# Mutating a minibinder against a DUF4265 domain-containing protein

The target is a DUF4265 domain-containing protein from Gammaproteobacteria.

Target sequence: MSKIFQRGDYVAIHENPVWRDESDFIIRAYLEENKGRNEWEQLWAKRLDDRRFSLCCIPFFAYNLALGDEVETDGSYVVEGVVRPSGQFTFRIWFGESTRPESKGDVVRQLEAIGASLEWSSDNLLAVSAKGAAQTKEVADYLYSRQNAGDLIYETGRQ

Starting binder sequence: NLTDEEFEQEADDLVEAAKQNPEEEEAIFEEFFDLVIDFTGLVGPIEDQKKFIRAHFEEALAQ

Modelled complex:
Amino acid sequence: MSKIFQRGDYVAIHENPVWRDESDFIIRAYLEENKGRNEWEQLWAKRLDDRRFSLCCIPFFAYNLALGDEVETDGSYVVEGVVRPSGQFTFRIWFGESTRPESKGDVVRQLEAIGASLEWSSDNLLAVSAKGAAQTKEVADYLYSRQNAGDLIYETGRQ
Amino acid sequence: NLTDEEFEQEADDLVEAAKQNPEEEEAIFEEFFDLVIDFTGLVGPIEDQKKFIRAHFEEALAQ
């Protein structure tokens, strides 16, 4: 089995892309070089043109990208930049290893009640996409309050 | 990320599960596809990647 399929570079993957049903193409974003090895994030996308794509997942690590952004790639399908912003805004939430499942569930339920889109990278990393200024503010205010309470750490997906 | 051994084990487990549960084969193939895409980091048209990976999945089922 593995003889036919060869291990690639390190790739952050999207097991449950939020818009999986709309996607028809896989592209990647460069993250960094770490210990002599390039690191990439896999991105599920809908093809718009030869090298233009609409993102179908919420970026976990790549900065300045958001769900629904139209991006341009090079010939190897590496993201070079955003050509049309979607208006979505990316947040990333890290939970501590000792965070109880019910606390994570409360955060998920509140973010869903606000109307944000959610995508898990791992047990402790949750990506969030907010649509428009009002929803973005609601998400930010909620996450700030939970961070101040010590329940999580968050960042925005902008650099 | 999976080690080579973890990938082989998970891939073999999915093929075995499909052999034991033919009615679940398509759902199991979708898991197998995701596993392979994660391990290889392949980019490109999903339809072409599914055709390639399905051919190998079906070959393994026939063993």

All structures and changes in binding described here are computational predictions, and none has been checked by experiment.

## T3Y

T3Y leaves predicted binding essentially unchanged from the starting design, which remains the baseline, the best design so far. In the binder's N-terminal loop, T3 only grazes target R7, and the tyrosine only grazes target K3. Binder L2 loses its backbone hydrogen bond to target R7, while binder F39 gains contact with target F5. The larger side chain apparently finds little to rest against.

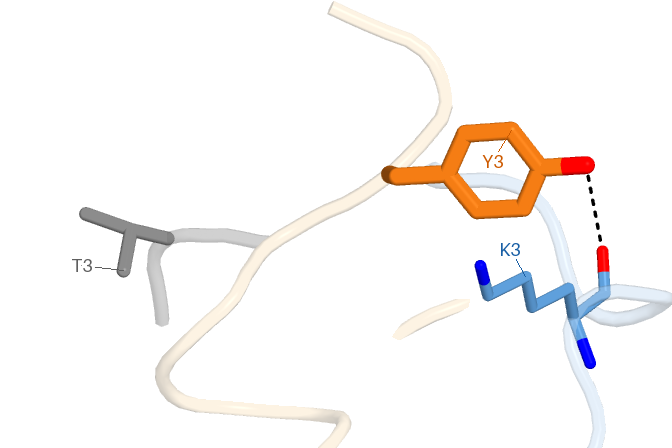
T3Y near target K3, with the old binder laid onto the new pose, the old side chain in gray, the new one in orange and the target in blue. Each close-up shows one of several predicted models, with close polar atoms joined by dashes; some don't hold up in repeat predictions, and the text doesn't count them.

## G41S

With G41S, predicted binding is improved, and this mutant becomes the baseline. The glycine, in the loop between binder helices 2 and 3, hardly reaches target V11. Serine sits against target G8 and hydrogen bonds to the backbone and side chain of target D9.

Nearby, the binder gains hydrogen bonds from D38 and the I37 backbone to target Q42, and from the L42 backbone to target Y10, although binder T40 leaves target F5. A small hydroxyl group seems well suited to this polar target loop and may help seat the neighboring residues.

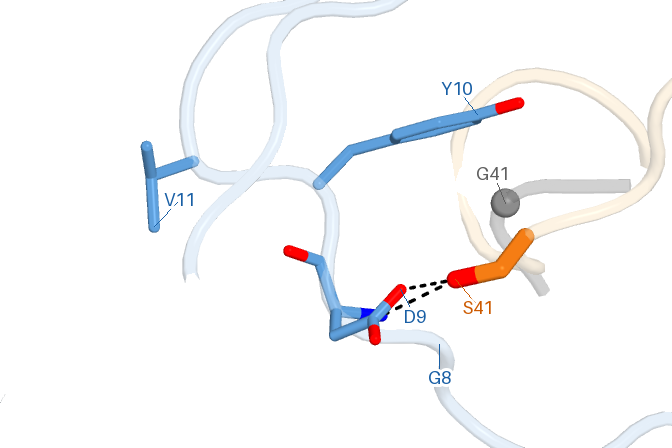
G41S with target G8, D9, Y10 and V11.

## I53M

The I53M mutant is predicted to bind about as well as the baseline and is not kept. Either side chain reaches from binder helix 3 to target F5, suggesting that the ring accepts both a branched and a flexible hydrophobic partner. Elsewhere, binder T40 regains target F5, and binder D38 loses its hydrogen bond to target Q42.

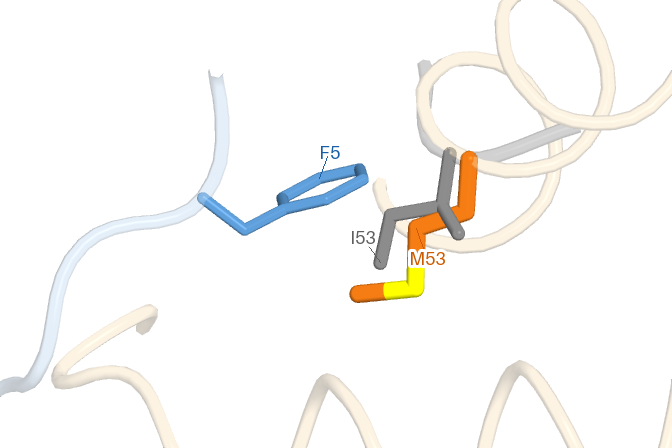
I53M beside target F5.

## S41Q

Predicted binding is reduced by S41Q, so serine stays. Glutamine still contacts target G8 and bonds to the target D9 backbone, and it adds packing against target Y10, but the hydrogen bond to the D9 side chain disappears. Binder T40 and D38 change just as in the neutral I53M mutant, which points to position 41 itself as the cause. Glutamine is probably too long to put its polar group where the serine hydroxyl sits.

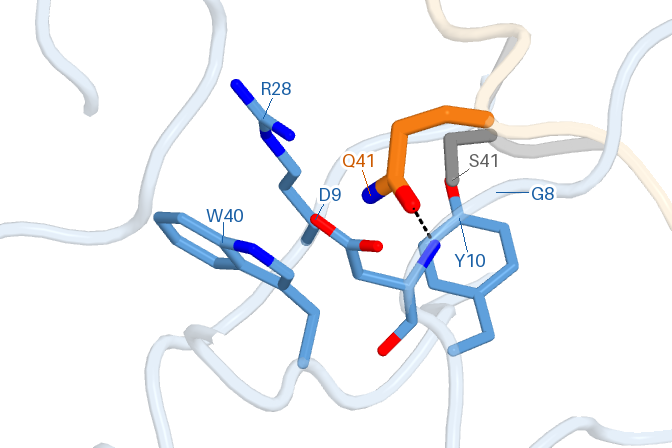
S41Q with target G8, D9, Y10, R28 and W40.

## F7S

The F7S mutant is predicted to bind far worse and is dropped. F7, in binder helix 1, lies against target S2 and F5, whereas serine makes no lasting contact. Binder F52 and I53 also lose target F5, and binder F39 loses target Q6. New packing of binder D4 against target R7 and binder A11 against target F5 does not compensate. The spread of the losses suggests that the binder's phenylalanine helps organize a hydrophobic pocket around target F5.

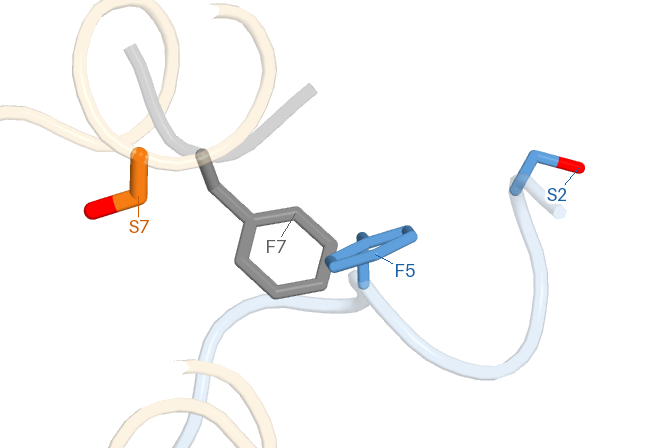
F7S with target S2 and F5.

## P45A

P45A reduces predicted binding, and the baseline keeps its proline. Both residues contact target F25 from the loop just before binder helix 3. The hydrogen bond from binder D38 to target Q42 is lost, but I53M loses it without penalty, so the contacts do not clearly explain the result. Proline restricts backbone rotation and may hold this loop in a shape that fits the target strand.

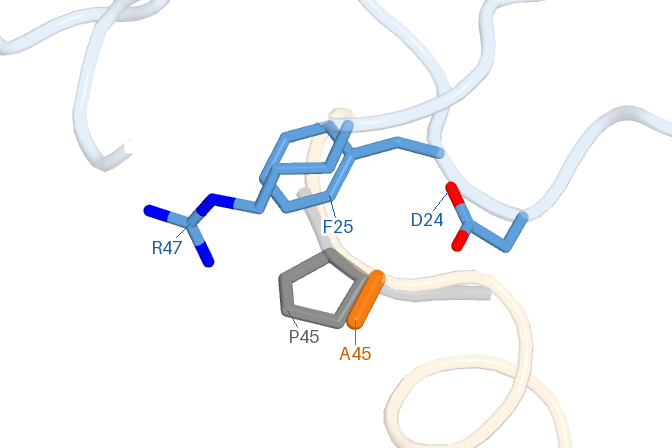
P45A with target D24, F25 and R47.

## D38N

D38N improves predicted binding and joins G41S in the baseline. From binder helix 2, aspartate and asparagine alike rest against target I13 and hydrogen bond to target Q42. Binder T40 regains target F5, although that also happens in mutants that bring no benefit.

The explanation may lie in charge. A neutral amide keeps roughly the same shape and can still hydrogen bond, but it is less costly than a carboxylate to shield from water beside a hydrophobic residue such as target I13.

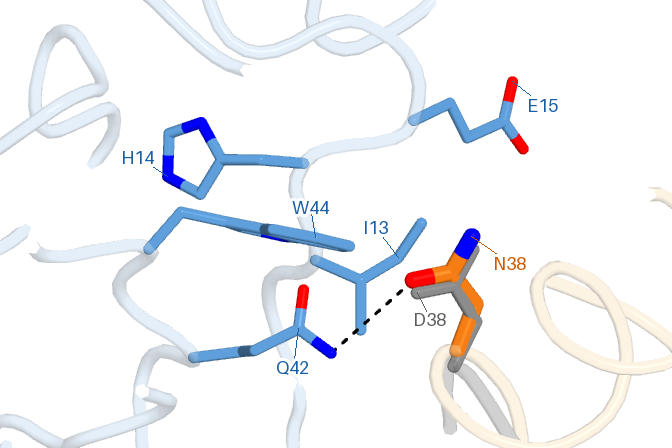
D38N with target I13, H14, E15, Q42 and W44.

## Q49I

The Q49I mutant is predicted to bind better and becomes the baseline. Glutamine at this position in binder helix 3 has no consistent partner on the target, while isoleucine reaches target I26. No other contacts change. The likely benefit is a direct hydrophobic match that covers more of a strand residue already engaged by binder V43, G44 and I46.

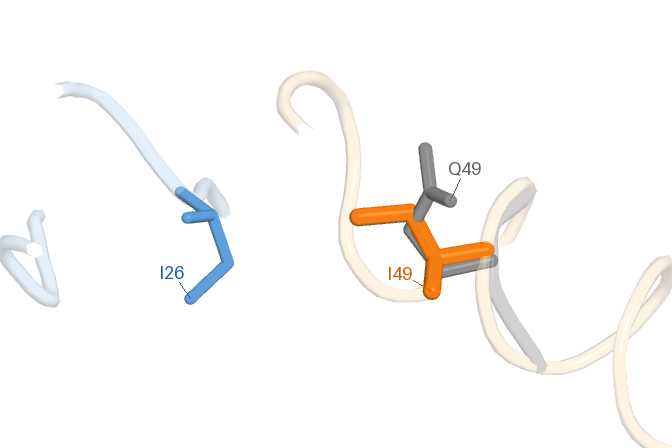
Q49I beside target I26.

## G44H

With G44H, predicted binding is greatly reduced, and the mutation is discarded. G44, in the binder loop between helices 2 and 3, forms a backbone-to-backbone hydrogen bond with target I26. The mutant cannot be placed reliably on the target, so there are no new contacts to interpret. Glycine permits close approach and unusual backbone angles, and a bulky histidine could interfere with either.

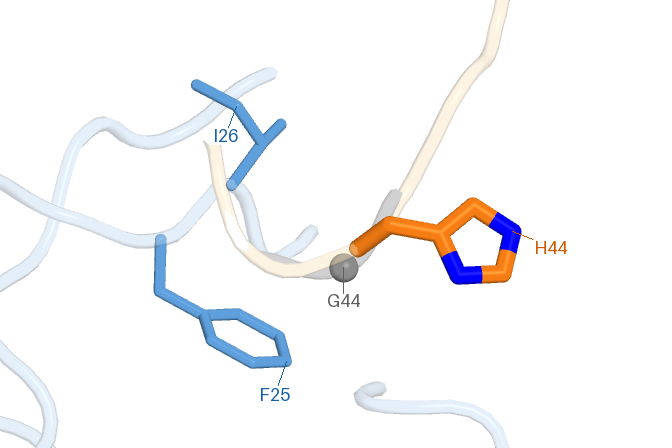
G44H with target F25 and I26.

## A60V

Predicted binding is about the same with A60V, so the baseline stands. Near the end of binder helix 3, both alanine and valine touch target M1. The extra hydrophobic bulk finds no new partner and seems to add little against the very end of the target chain.

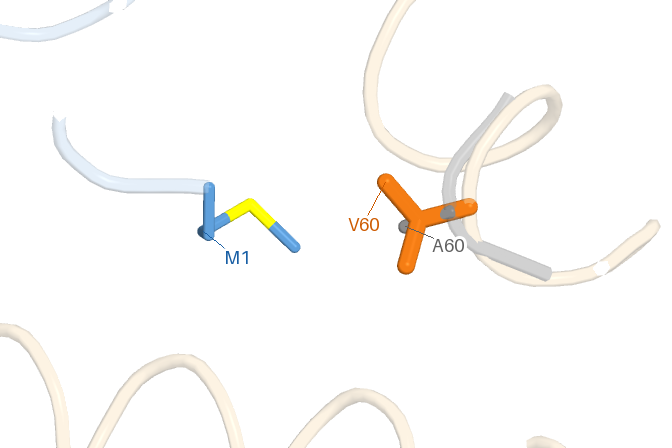
A60V beside target M1.

## I49V

The I49V mutant is predicted to bind worse, and isoleucine is retained. Valine is only one carbon smaller, yet it no longer keeps contact with target I26. This agrees with Q49I: of the residues tried at this helix 3 position, the one that reaches target I26 fares best. The side chain apparently needs sufficient length as well as hydrophobic character.

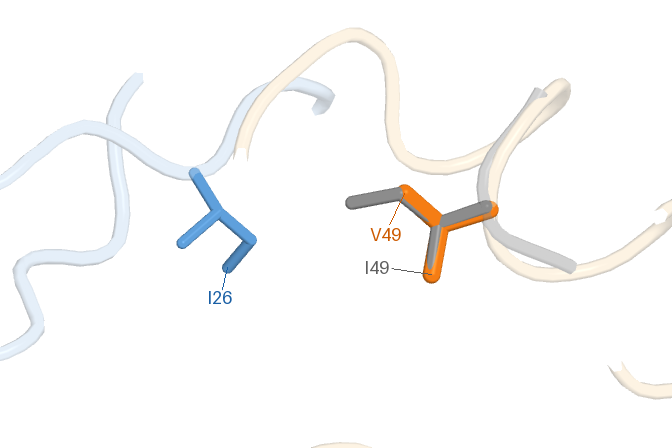
I49V beside target I26.

## T40Y

T40Y reduces predicted binding and is not carried forward. Threonine, just after binder helix 2, contacts target F5. Tyrosine meets target K3 instead, and the binder shifts on the target. Binder S41 and V43 pick up target V11 and I27, respectively, but binder F7 loses target F5, binder F32 loses target M1, and binder L2 loses its hydrogen bond to target R7. The ring may be too large to fit without disturbing the pocket around target F5.

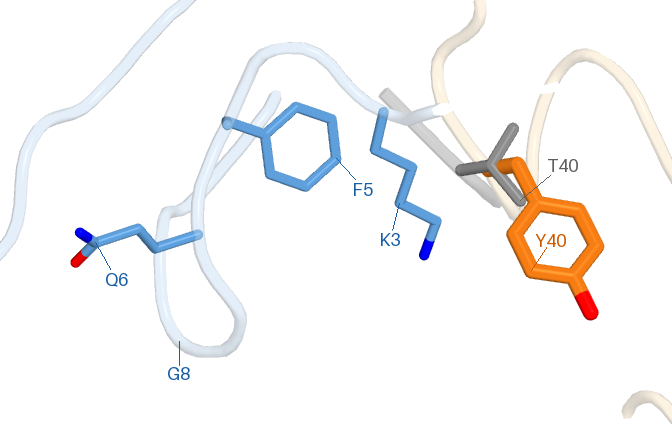
T40Y with target K3, F5, Q6 and G8.

## E8L

E8L makes no clear difference to predicted binding, and glutamate stays. In binder helix 1, either side chain lies against target S2. Since a charged and a hydrophobic residue fare alike, this contact probably depends little on charge.

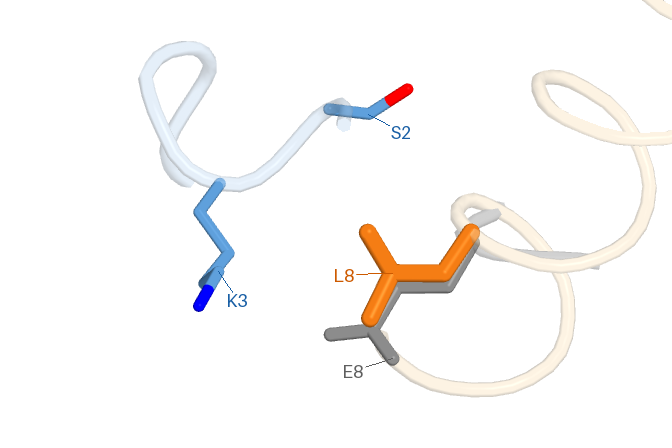
E8L with target S2 and K3.

## F7V

For F7V, predicted binding is reduced, so the baseline keeps phenylalanine. Valine preserves the contact from binder helix 1 to target F5, but its surroundings rearrange. Binder F32 loses target F5, binder F39 trades target Q6 for F5, and binder L2 loses its hydrogen bond to target R7. Binder V43 gains target I27 and Y77.

The penalty is milder than that of F7S on an earlier baseline. A small hydrophobic residue seems to fill part of the aromatic ring's role.

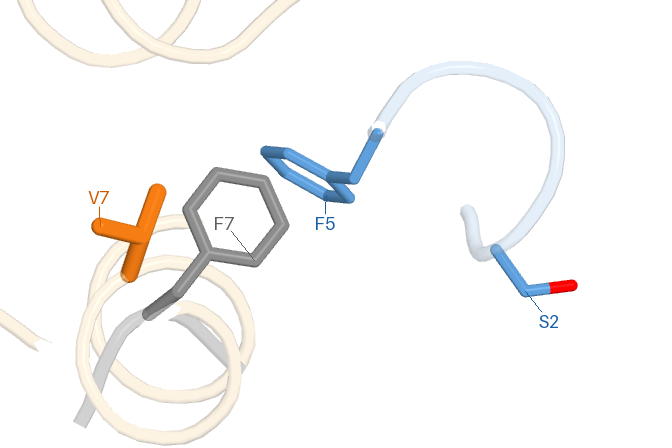
F7V with target S2 and F5.

## V43P

The V43P mutant has essentially unchanged predicted binding and is set aside. Valine in this binder loop lies against target I26 and R28, whereas proline contacts target Y77. Binder T40 also exchanges its packing against target F5 for a hydrogen bond to the target Q6 backbone. The gains and losses may roughly cancel.

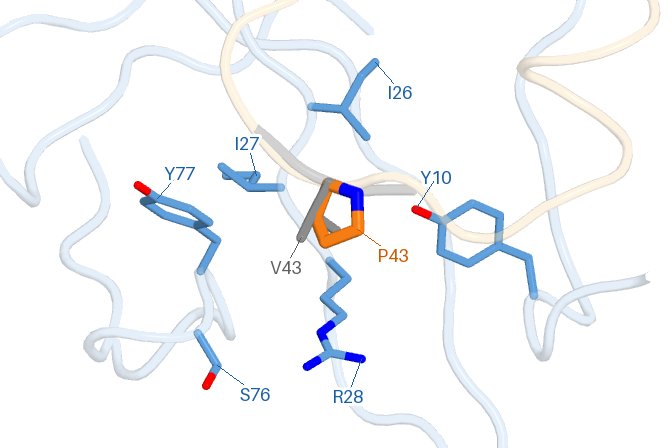
V43P with target Y10, I26, I27, R28, S76 and Y77.

## I46L

With I46L, predicted binding holds about level, and the baseline stays as it is. At the start of binder helix 3, leucine reproduces isoleucine's packing against target S23, D24, F25, I26 and W44, along with the backbone hydrogen bond to D24. Farther away, target M1 gains binder E8 and A11 and loses binder A60. This broad patch appears to accept either branching pattern at the same side-chain size.

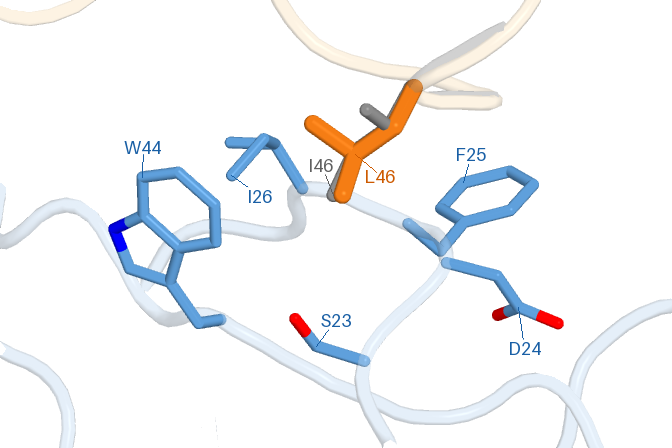
I46L with target S23, D24, F25, I26 and W44.

## F32Y

F32Y leaves predicted binding much the same and is not adopted. Phenylalanine in binder helix 2 touches target M1 and F5, while tyrosine keeps only F5. Preserving the contact between the rings may be enough, with the added hydroxyl offering no evident advantage.

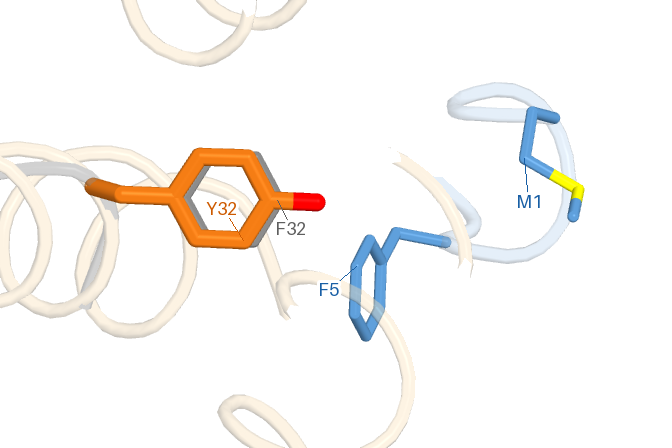
F32Y with target M1 and F5.

## L2I

The L2I mutant is predicted to bind about as well as the baseline, so leucine remains. This residue in the binder's N-terminal loop hydrogen bonds to target R7 through its backbone both before and after the mutation, which probably explains why the side-chain swap matters so little.

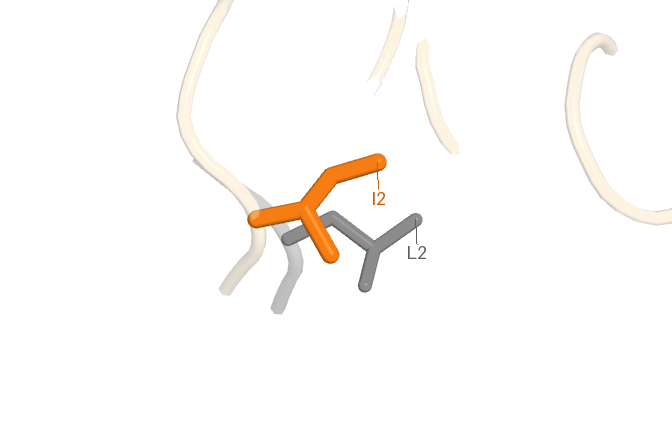
L2I, with no target residue near enough to be drawn.

## The final design

The best design carries D38N, G41S and Q49I, and it is predicted to bind far better than the starting binder, with a confidently modelled interface.

Final binder sequence: NLTDEEFEQEADDLVEAAKQNPEEEEAIFEEFFDLVINFTSLVGPIEDIKKFIRAHFEEALAQ

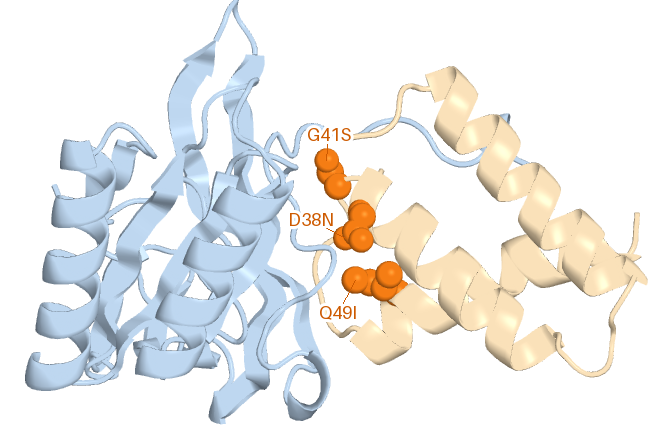
The final complex, with the target in pale blue, the binder in pale orange and the side chains changed by D38N, G41S and Q49I as orange spheres.

## What this target wants from a binder

The predictions favor a hydrophobic pocket around target F5, formed here by binder F7, F32, V36, T40, F52, I53 and H56. Position 7 does best with the large phenylalanine ring, while position 40 prefers compact threonine to tyrosine. Conservative swaps at 32 and 53 are tolerated.

Along the target strand from D24 to I26, they favor backbone hydrogen bonds from binder G44 and I46, with proline between them. Hydrophobic side chains complete this patch: isoleucine or leucine at 46, and at 49 an isoleucine long enough to reach target I26.

At the polar contacts, they favor small, neutral hydrogen-bonding residues, with binder S41 facing target D9 and binder N38 facing target Q42 and I13. The mutations tried at binder positions 2, 3, 8, 43 and 60 make little difference. To preserve predicted binding, avoid shrinking the side chains at 7 or 49, adding bulk at 40, 41 or 44, or giving up the proline at 45.